Client: My target is the damage-inducible protein DinB, with this sequence: MPYDTLRVFRKHARNNRLANLRLHRACLQLSQEAFVARRVSFFPTIRATLNHIYTVDRFYIDALQGGTLGYAAFAEEQPFASMAALHGAQTELDEVLIAFVDGLDEDGLSALVNIHRGERIQLDRRDDILSHLFQHQTHHRGQVHAMLSGTAVKPPQLDEFIVGDDAQARKDEMDALGWKEDDLMFPARRPA

My starting design is a 64-residue minibinder: MRLVRIIKKTFKTSQDDEVLRWIRAHFNAADAEGIRTNRDFVFSALAKEAGGRYYITITIKERD

A model of the two together, with the target as the first chain:
């Protein structure tokens, strides 16, 4: 049987959903004061960092789907004032991303994407944009994880969502989503 | 902004990497000419897909 080149991306999209779920459950325990408190970080607050993840995801996911939203995605830098609203919005976006990746075949994965950057258009491969998006997510989740160390909320473990050996460690998140281990470890193609 | 250069080429949709190499070659050529595309100039590349082909347009515009 030919190697399924999409498998890695289907797993990364699912890892993204699970990691956000766990991190957001921790952040939902924060008081509003802690959520918006200024801290030593690239973006100065947990609120700012999580909103940045959301707005960048919206920018790239729209472009991946052939949209032209571009910099309008950033018209409000922090569109969500509360963690609850942010969590709901990010959850919807994470599910859109999974569905999009599940619908790709090999030709769709390598296809060119127009990224509208105000005055210019960037042209890159869809697989490179997806890889960038997942790296960007992980980078900024790490910043939020570090900032949680200065709060009353213990930073959660965020690296238990890819490998089979961590199945028991991620059980709570899998149960919450109604996902079976096979859905994560052997994600199926969903052709159009 | 003022249009300095426009370059067009058609590729098959199977030529994704060839498109990107062609774009990079033009970016590098502009940079070697002293067109600083991250300060004074805007380098843009657009793909329009139709009938199994990419219609690629490169533009270079000078900032005001």

How does it sit on the target?

Consultant: The structures here are computed and every effect on binding is a prediction, not a measurement. The binder covers target residues S110 to R125, so any residue numbered 64 or below is the binder's.

On helix 1, D16, V19 and L20 gather around the target's L112, and I23 rests against L123. D16 also hydrogen-bonds to S110, while D17 forms a salt bridge with R125, which L20 touches too.

Strand 2 runs beside a target strand, with A45 and I121 hydrogen-bonded backbone to backbone. V42 and S44 meet R120, L46 lies against N114 and I121, and A47 contacts N114 and L123. Y54 reaches L112 from strand 3, and the loop residues M1 and R63 engage E119.

Client: How does S44Y alter the interaction with the target?

Consultant: The predicted interaction is greatly diminished. Serine fits against the target's R120 and hydrogen-bonds to the backbone of I121. With tyrosine, no reliable binding pose emerges. The ring is probably too large for this spot, and it cannot put its hydroxyl where serine's was.

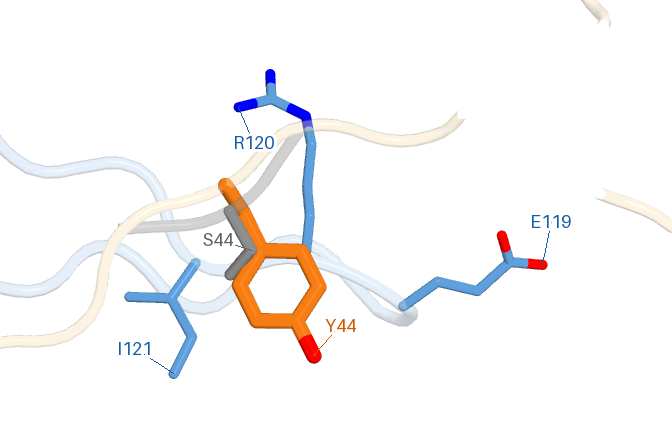
S44Y laid onto the earlier design's pose, with the old side chain gray, the new one orange and target residues E119, R120 and I121 blue. Only one of the repeated predictions is pictured each time, with dashes for its possible hydrogen bonds; only those that persist from model to model count as bonds in the text.

Client: Does Y54I make the binder less effective?

Consultant: Yes, it is predicted to be far less effective. Tyrosine both leans on the target's L112 and hydrogen-bonds to its backbone. The isoleucine variant cannot be placed with confidence, which suggests that a shorter, purely hydrophobic side chain is no substitute.

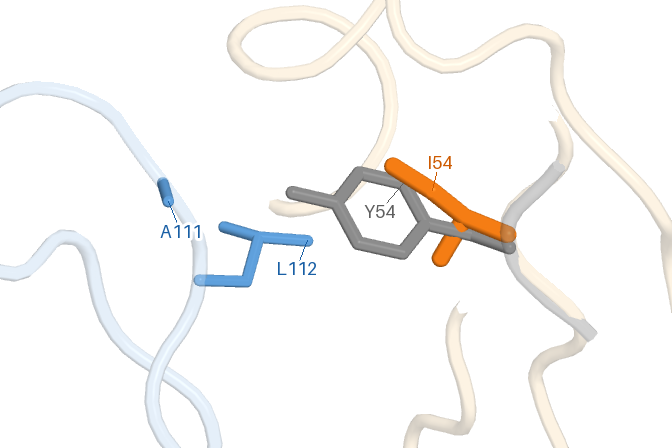
Y54I superimposed on the earlier design's pose, beside target residues A111 and L112.

Client: Does Y54T gain or lose affinity compared with the incumbent, our best design so far?

Consultant: It loses a great deal of predicted affinity, and its position on the target is uncertain. Threonine has a hydroxyl, but presumably holds it too close to the binder's strand to reach the target's L112 backbone.

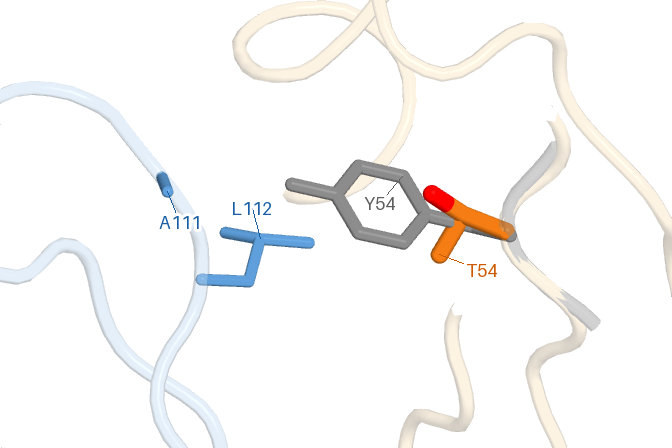
Y54T laid onto the earlier design's pose, with target residues A111 and L112.

Client: Is binding enhanced by A47N?

Consultant: No, modelled binding is sharply diminished. A47 hydrogen-bonds through its backbone to the target's N114 and nestles against L123. Asparagine yields no dependable pose, perhaps because a larger, polar group beside that leucine pushes the strand away.

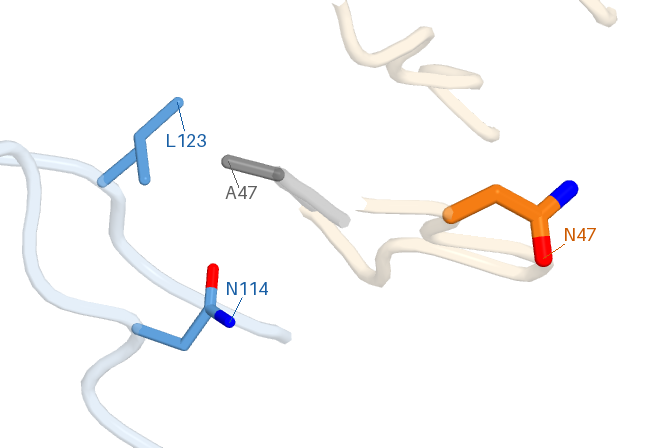
A47N overlaid on the earlier design's pose, near target residues N114 and L123.

Client: Briefly, what does Y54A do to binding?

Consultant: It is predicted to impair it severely, leaving no convincing docked arrangement. Alanine removes both the ring and the hydroxyl that engaged the target's L112. Isoleucine and threonine also lack the combination, so these variants cannot tell us which feature matters more.

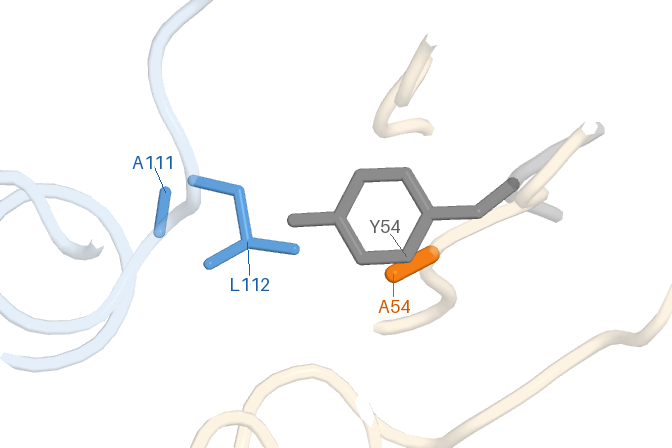
Y54A with target residues A111 and L112.

Client: What do you predict for complex formation with L46P?

Consultant: It is predicted to be strongly disfavoured. Leucine lies against the target's N114 and I121, whereas the proline variant has no well-defined placement. Proline lacks a backbone NH and fits poorly in strands, so it may distort strand 2 as well as remove leucine's contacts.

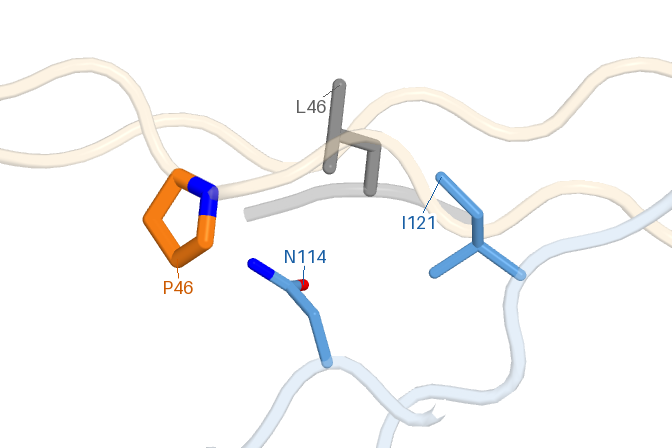
L46P laid onto the earlier design's pose, with target residues N114 and I121.

Client: How does D16A change the interaction?

Consultant: The computed interaction is enhanced, and this variant becomes the incumbent. Alanine gives up the hydrogen bond to the target's S110 but stays against L112, and the binder's L20 now reaches L123. A small, uncharged residue probably suits the hydrophobic surface of L112 better than a carboxylate, which is costly to strip of water.

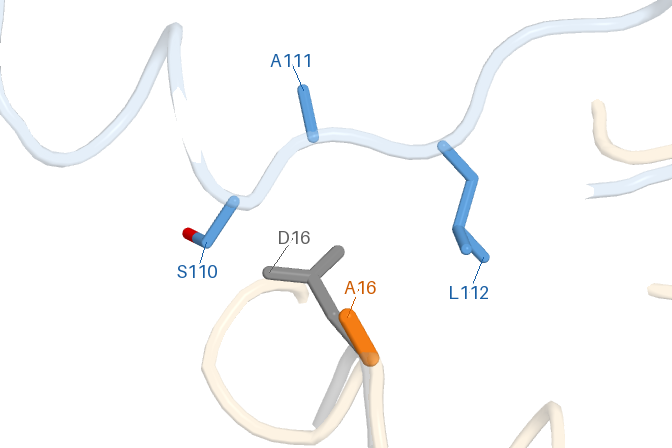
D16A with target residues S110, A111 and L112.

Client: Does A16L, at that same position, render the binder less effective?

Consultant: Yes, far less effective in the prediction. Leucine touches more of the target, adding S110, A111 and R125 to L112. Elsewhere, though, L20 loses the target's L123, and R63 loses its salt bridge with E119. The extra bulk seems to shift the binder, so more local contact need not mean a better fit.

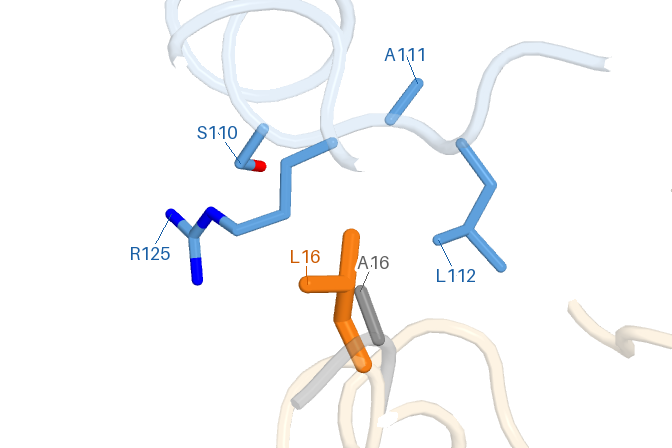
A16L among target residues S110, A111, L112 and R125.

Client: Does I23V gain or lose affinity against the incumbent?

Consultant: It gains predicted affinity and is carried forward with D16A. Isoleucine rested on the target's L123, while valine only grazes it, and the binder's S44 now settles against I121. Trimming the helix side chain may let strand 2 sit more snugly.

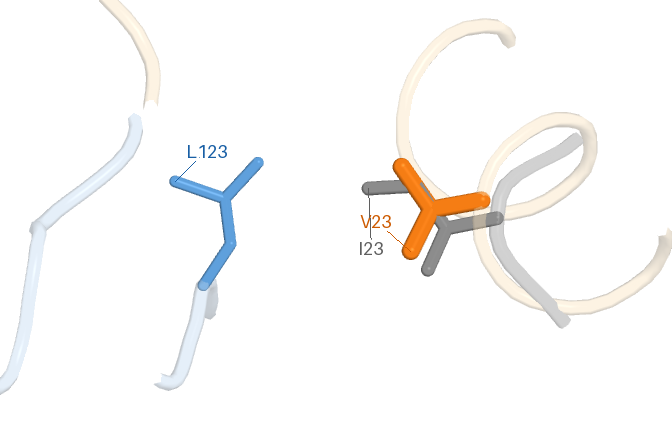
I23V beside target residue L123.

Client: Does F43S enhance binding?

Consultant: No, expected binding is greatly diminished. Phenylalanine only brushes the target's R120 and I121. Serine keeps a faint contact with I121, and neighbouring S44 no longer presses against that residue. These small changes hardly explain so large a loss; the ring may support the binder's own fold.

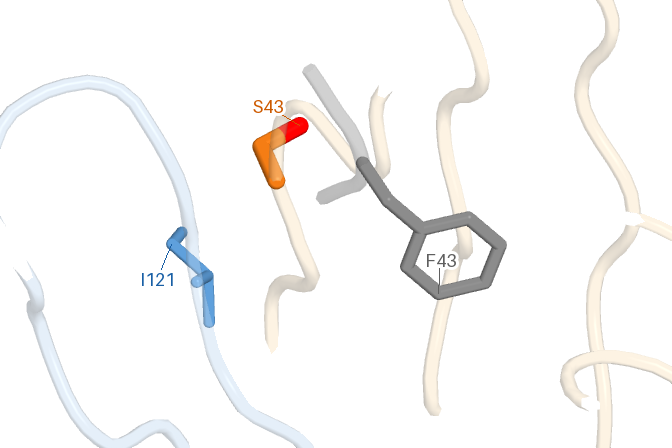
F43S near target residue I121, with the old binder laid onto the new pose.

Client: In brief, A45I and binding?

Consultant: The mutation impairs predicted binding. Like alanine in the incumbent, isoleucine makes the backbone hydrogen bond with the target's I121 and touches L123. However, S44 loses its packing against I121, and A47 loses a contact it had with L112. The branched side chain probably nudges its strand neighbours off the target.

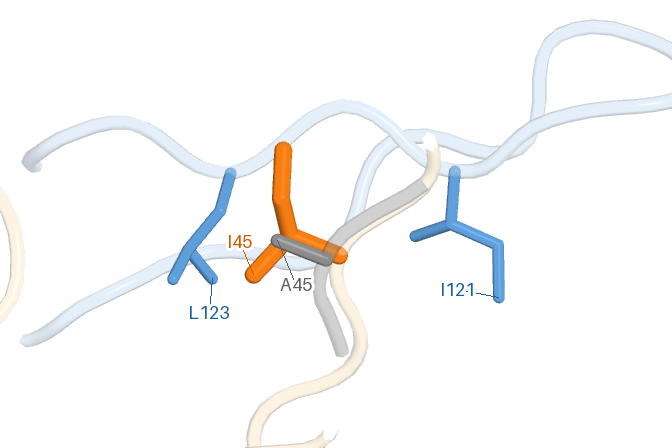
A45I with target residues I121 and L123.

Client: How should A45Q affect complex formation?

Consultant: Complex formation is predicted to be disfavoured. Glutamine preserves alanine's contacts and adds the target's Q122, but S44 again stops packing against I121. A polar and a hydrophobic replacement both fare worse, which points to size as the problem.

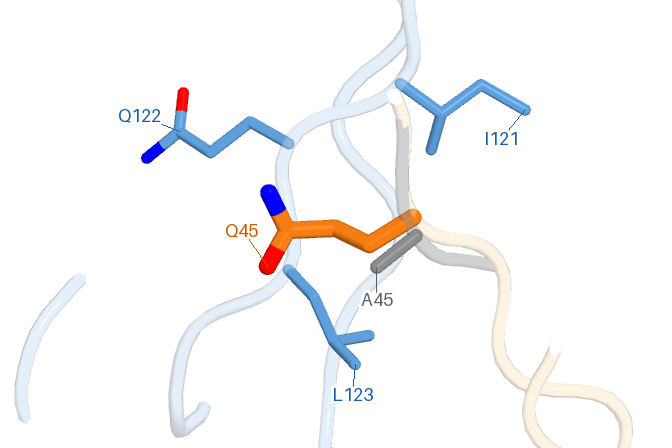
A45Q with target residues I121, Q122 and L123.

Client: How does A16T alter the interaction?

Consultant: It leaves the modelled interaction essentially unaltered, so the incumbent keeps alanine. Threonine retains the target's L112, touches R125 and hydrogen-bonds to the backbone of S110. The cost of taking its hydroxyl out of water may offset those gains. This position appears to accept small, neutral residues.

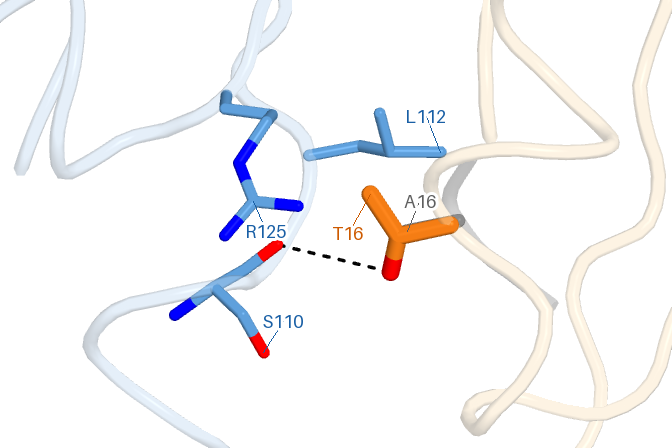
A16T with target residues S110, L112 and R125.

Client: Does F27Q make the binder less effective?

Consultant: No, it is predicted to be more effective, and the mutation joins D16A and I23V in the incumbent. Neither residue at this helix 1 position makes lasting contact with the target, though L20 gains a contact with the target's D124. Any effect is likely indirect, perhaps through how the helix sits, and the contacts do not settle the cause.

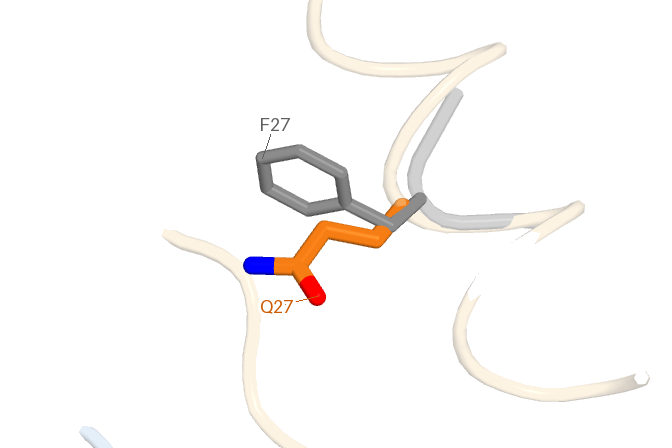
F27Q, with no target residue near enough to be drawn.

Client: Does S44A gain or lose affinity?

Consultant: It loses predicted affinity. Alanine still lies against the target's R120 and I121, but has no hydroxyl to bond with the I121 backbone. The binder's V42 picks up a contact with E119, while R63 loses its salt bridge there. Taken with S44Y, this suggests the position needs both small size and a hydrogen-bonding group.

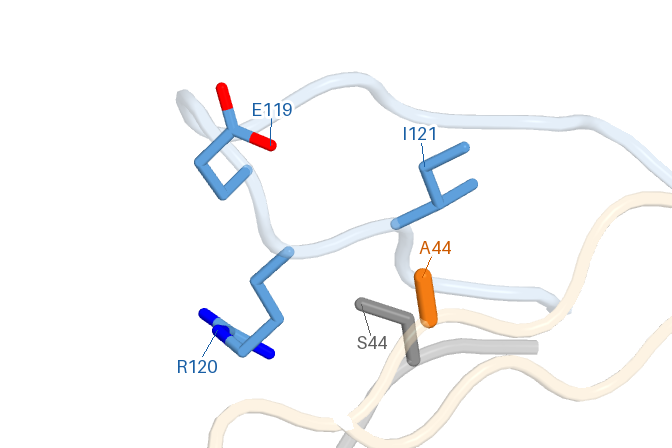
S44A with target residues E119, R120 and I121.

Client: Is binding enhanced by A45V?

Consultant: No, computed binding is diminished. Valine keeps the backbone bond to the target's I121 and the contact with L123, but packing is lost between L20 and D124, S44 and I121, and L46 and N114. Even this modest enlargement seems to unseat the surrounding interface.

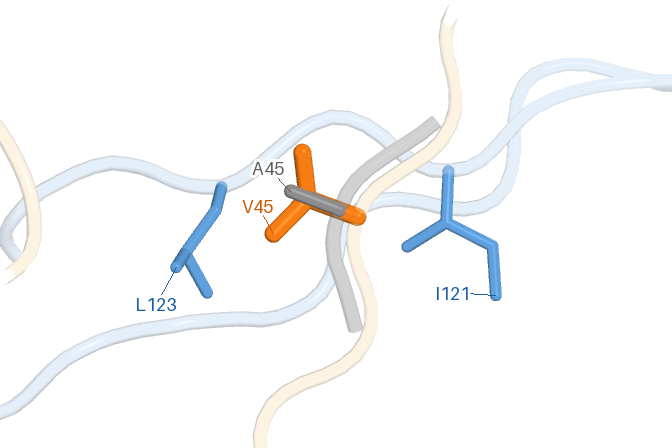
A45V beside target residues I121 and L123.

Client: Briefly, what about V23L?

Consultant: It is predicted to impair binding. Leucine presses on the target's L123, which valine only skims, but L20 loses D124 and S44 loses its packing against I121. As with isoleucine, fuller contact here seems to come at the expense of the fit nearby.

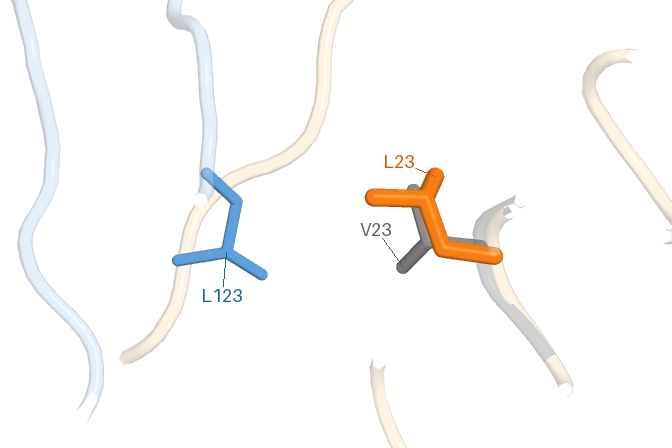
V23L beside target residue L123.

Client: Which design comes out best overall?

Consultant: The variant carrying D16A, I23V and F27Q. It is predicted to bind far better than the start, and its interface is modelled with confidence. Its sequence is: MRLVRIIKKTFKTSQADEVLRWVRAHQNAADAEGIRTNRDFVFSALAKEAGGRYYITITIKERD

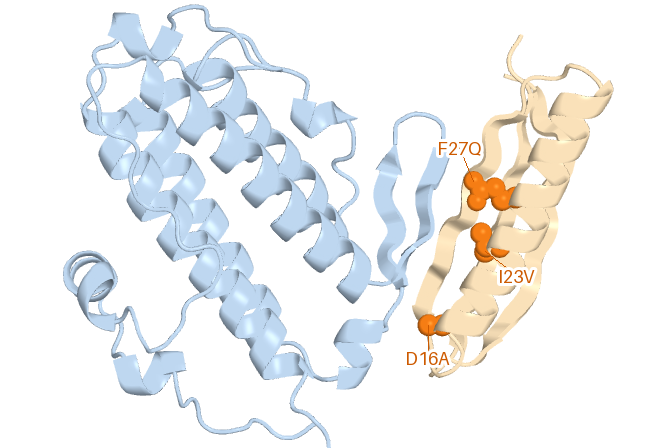
The whole final complex, with the target pale blue, the binder pale orange and the side chains changed by D16A, I23V and F27Q as orange spheres.

Client: So what does this target want from a binder?

Consultant: The predictions favour a closely seated strand beside the target's I121, with hydrophobic cover over L112 and L123. On the binder's strand 2, that means serine at 44 for its hydrogen bond, alanines at 45 and 47, leucine at 46 and phenylalanine retained at 43. On strand 3, they favour tyrosine at 54, which both packs against and hydrogen-bonds to the target's L112.

On helix 1, they favour a small, neutral alanine or threonine at 16, valine at 23, and glutamine over phenylalanine at 27. V19 and L20 supply hydrophobic contact, M1 touches the target's E119, and D17 and R63 form salt bridges with its R125 and E119, although no variant tests these binder positions.

The predictions argue against extra bulk at 23, 44, 45 and 47, aspartate or leucine at 16, proline at 46, and removing the rings at 43 and 54 or the hydroxyl at 44. They favour side chains that let the whole interface settle over those that add contacts at their neighbours' expense.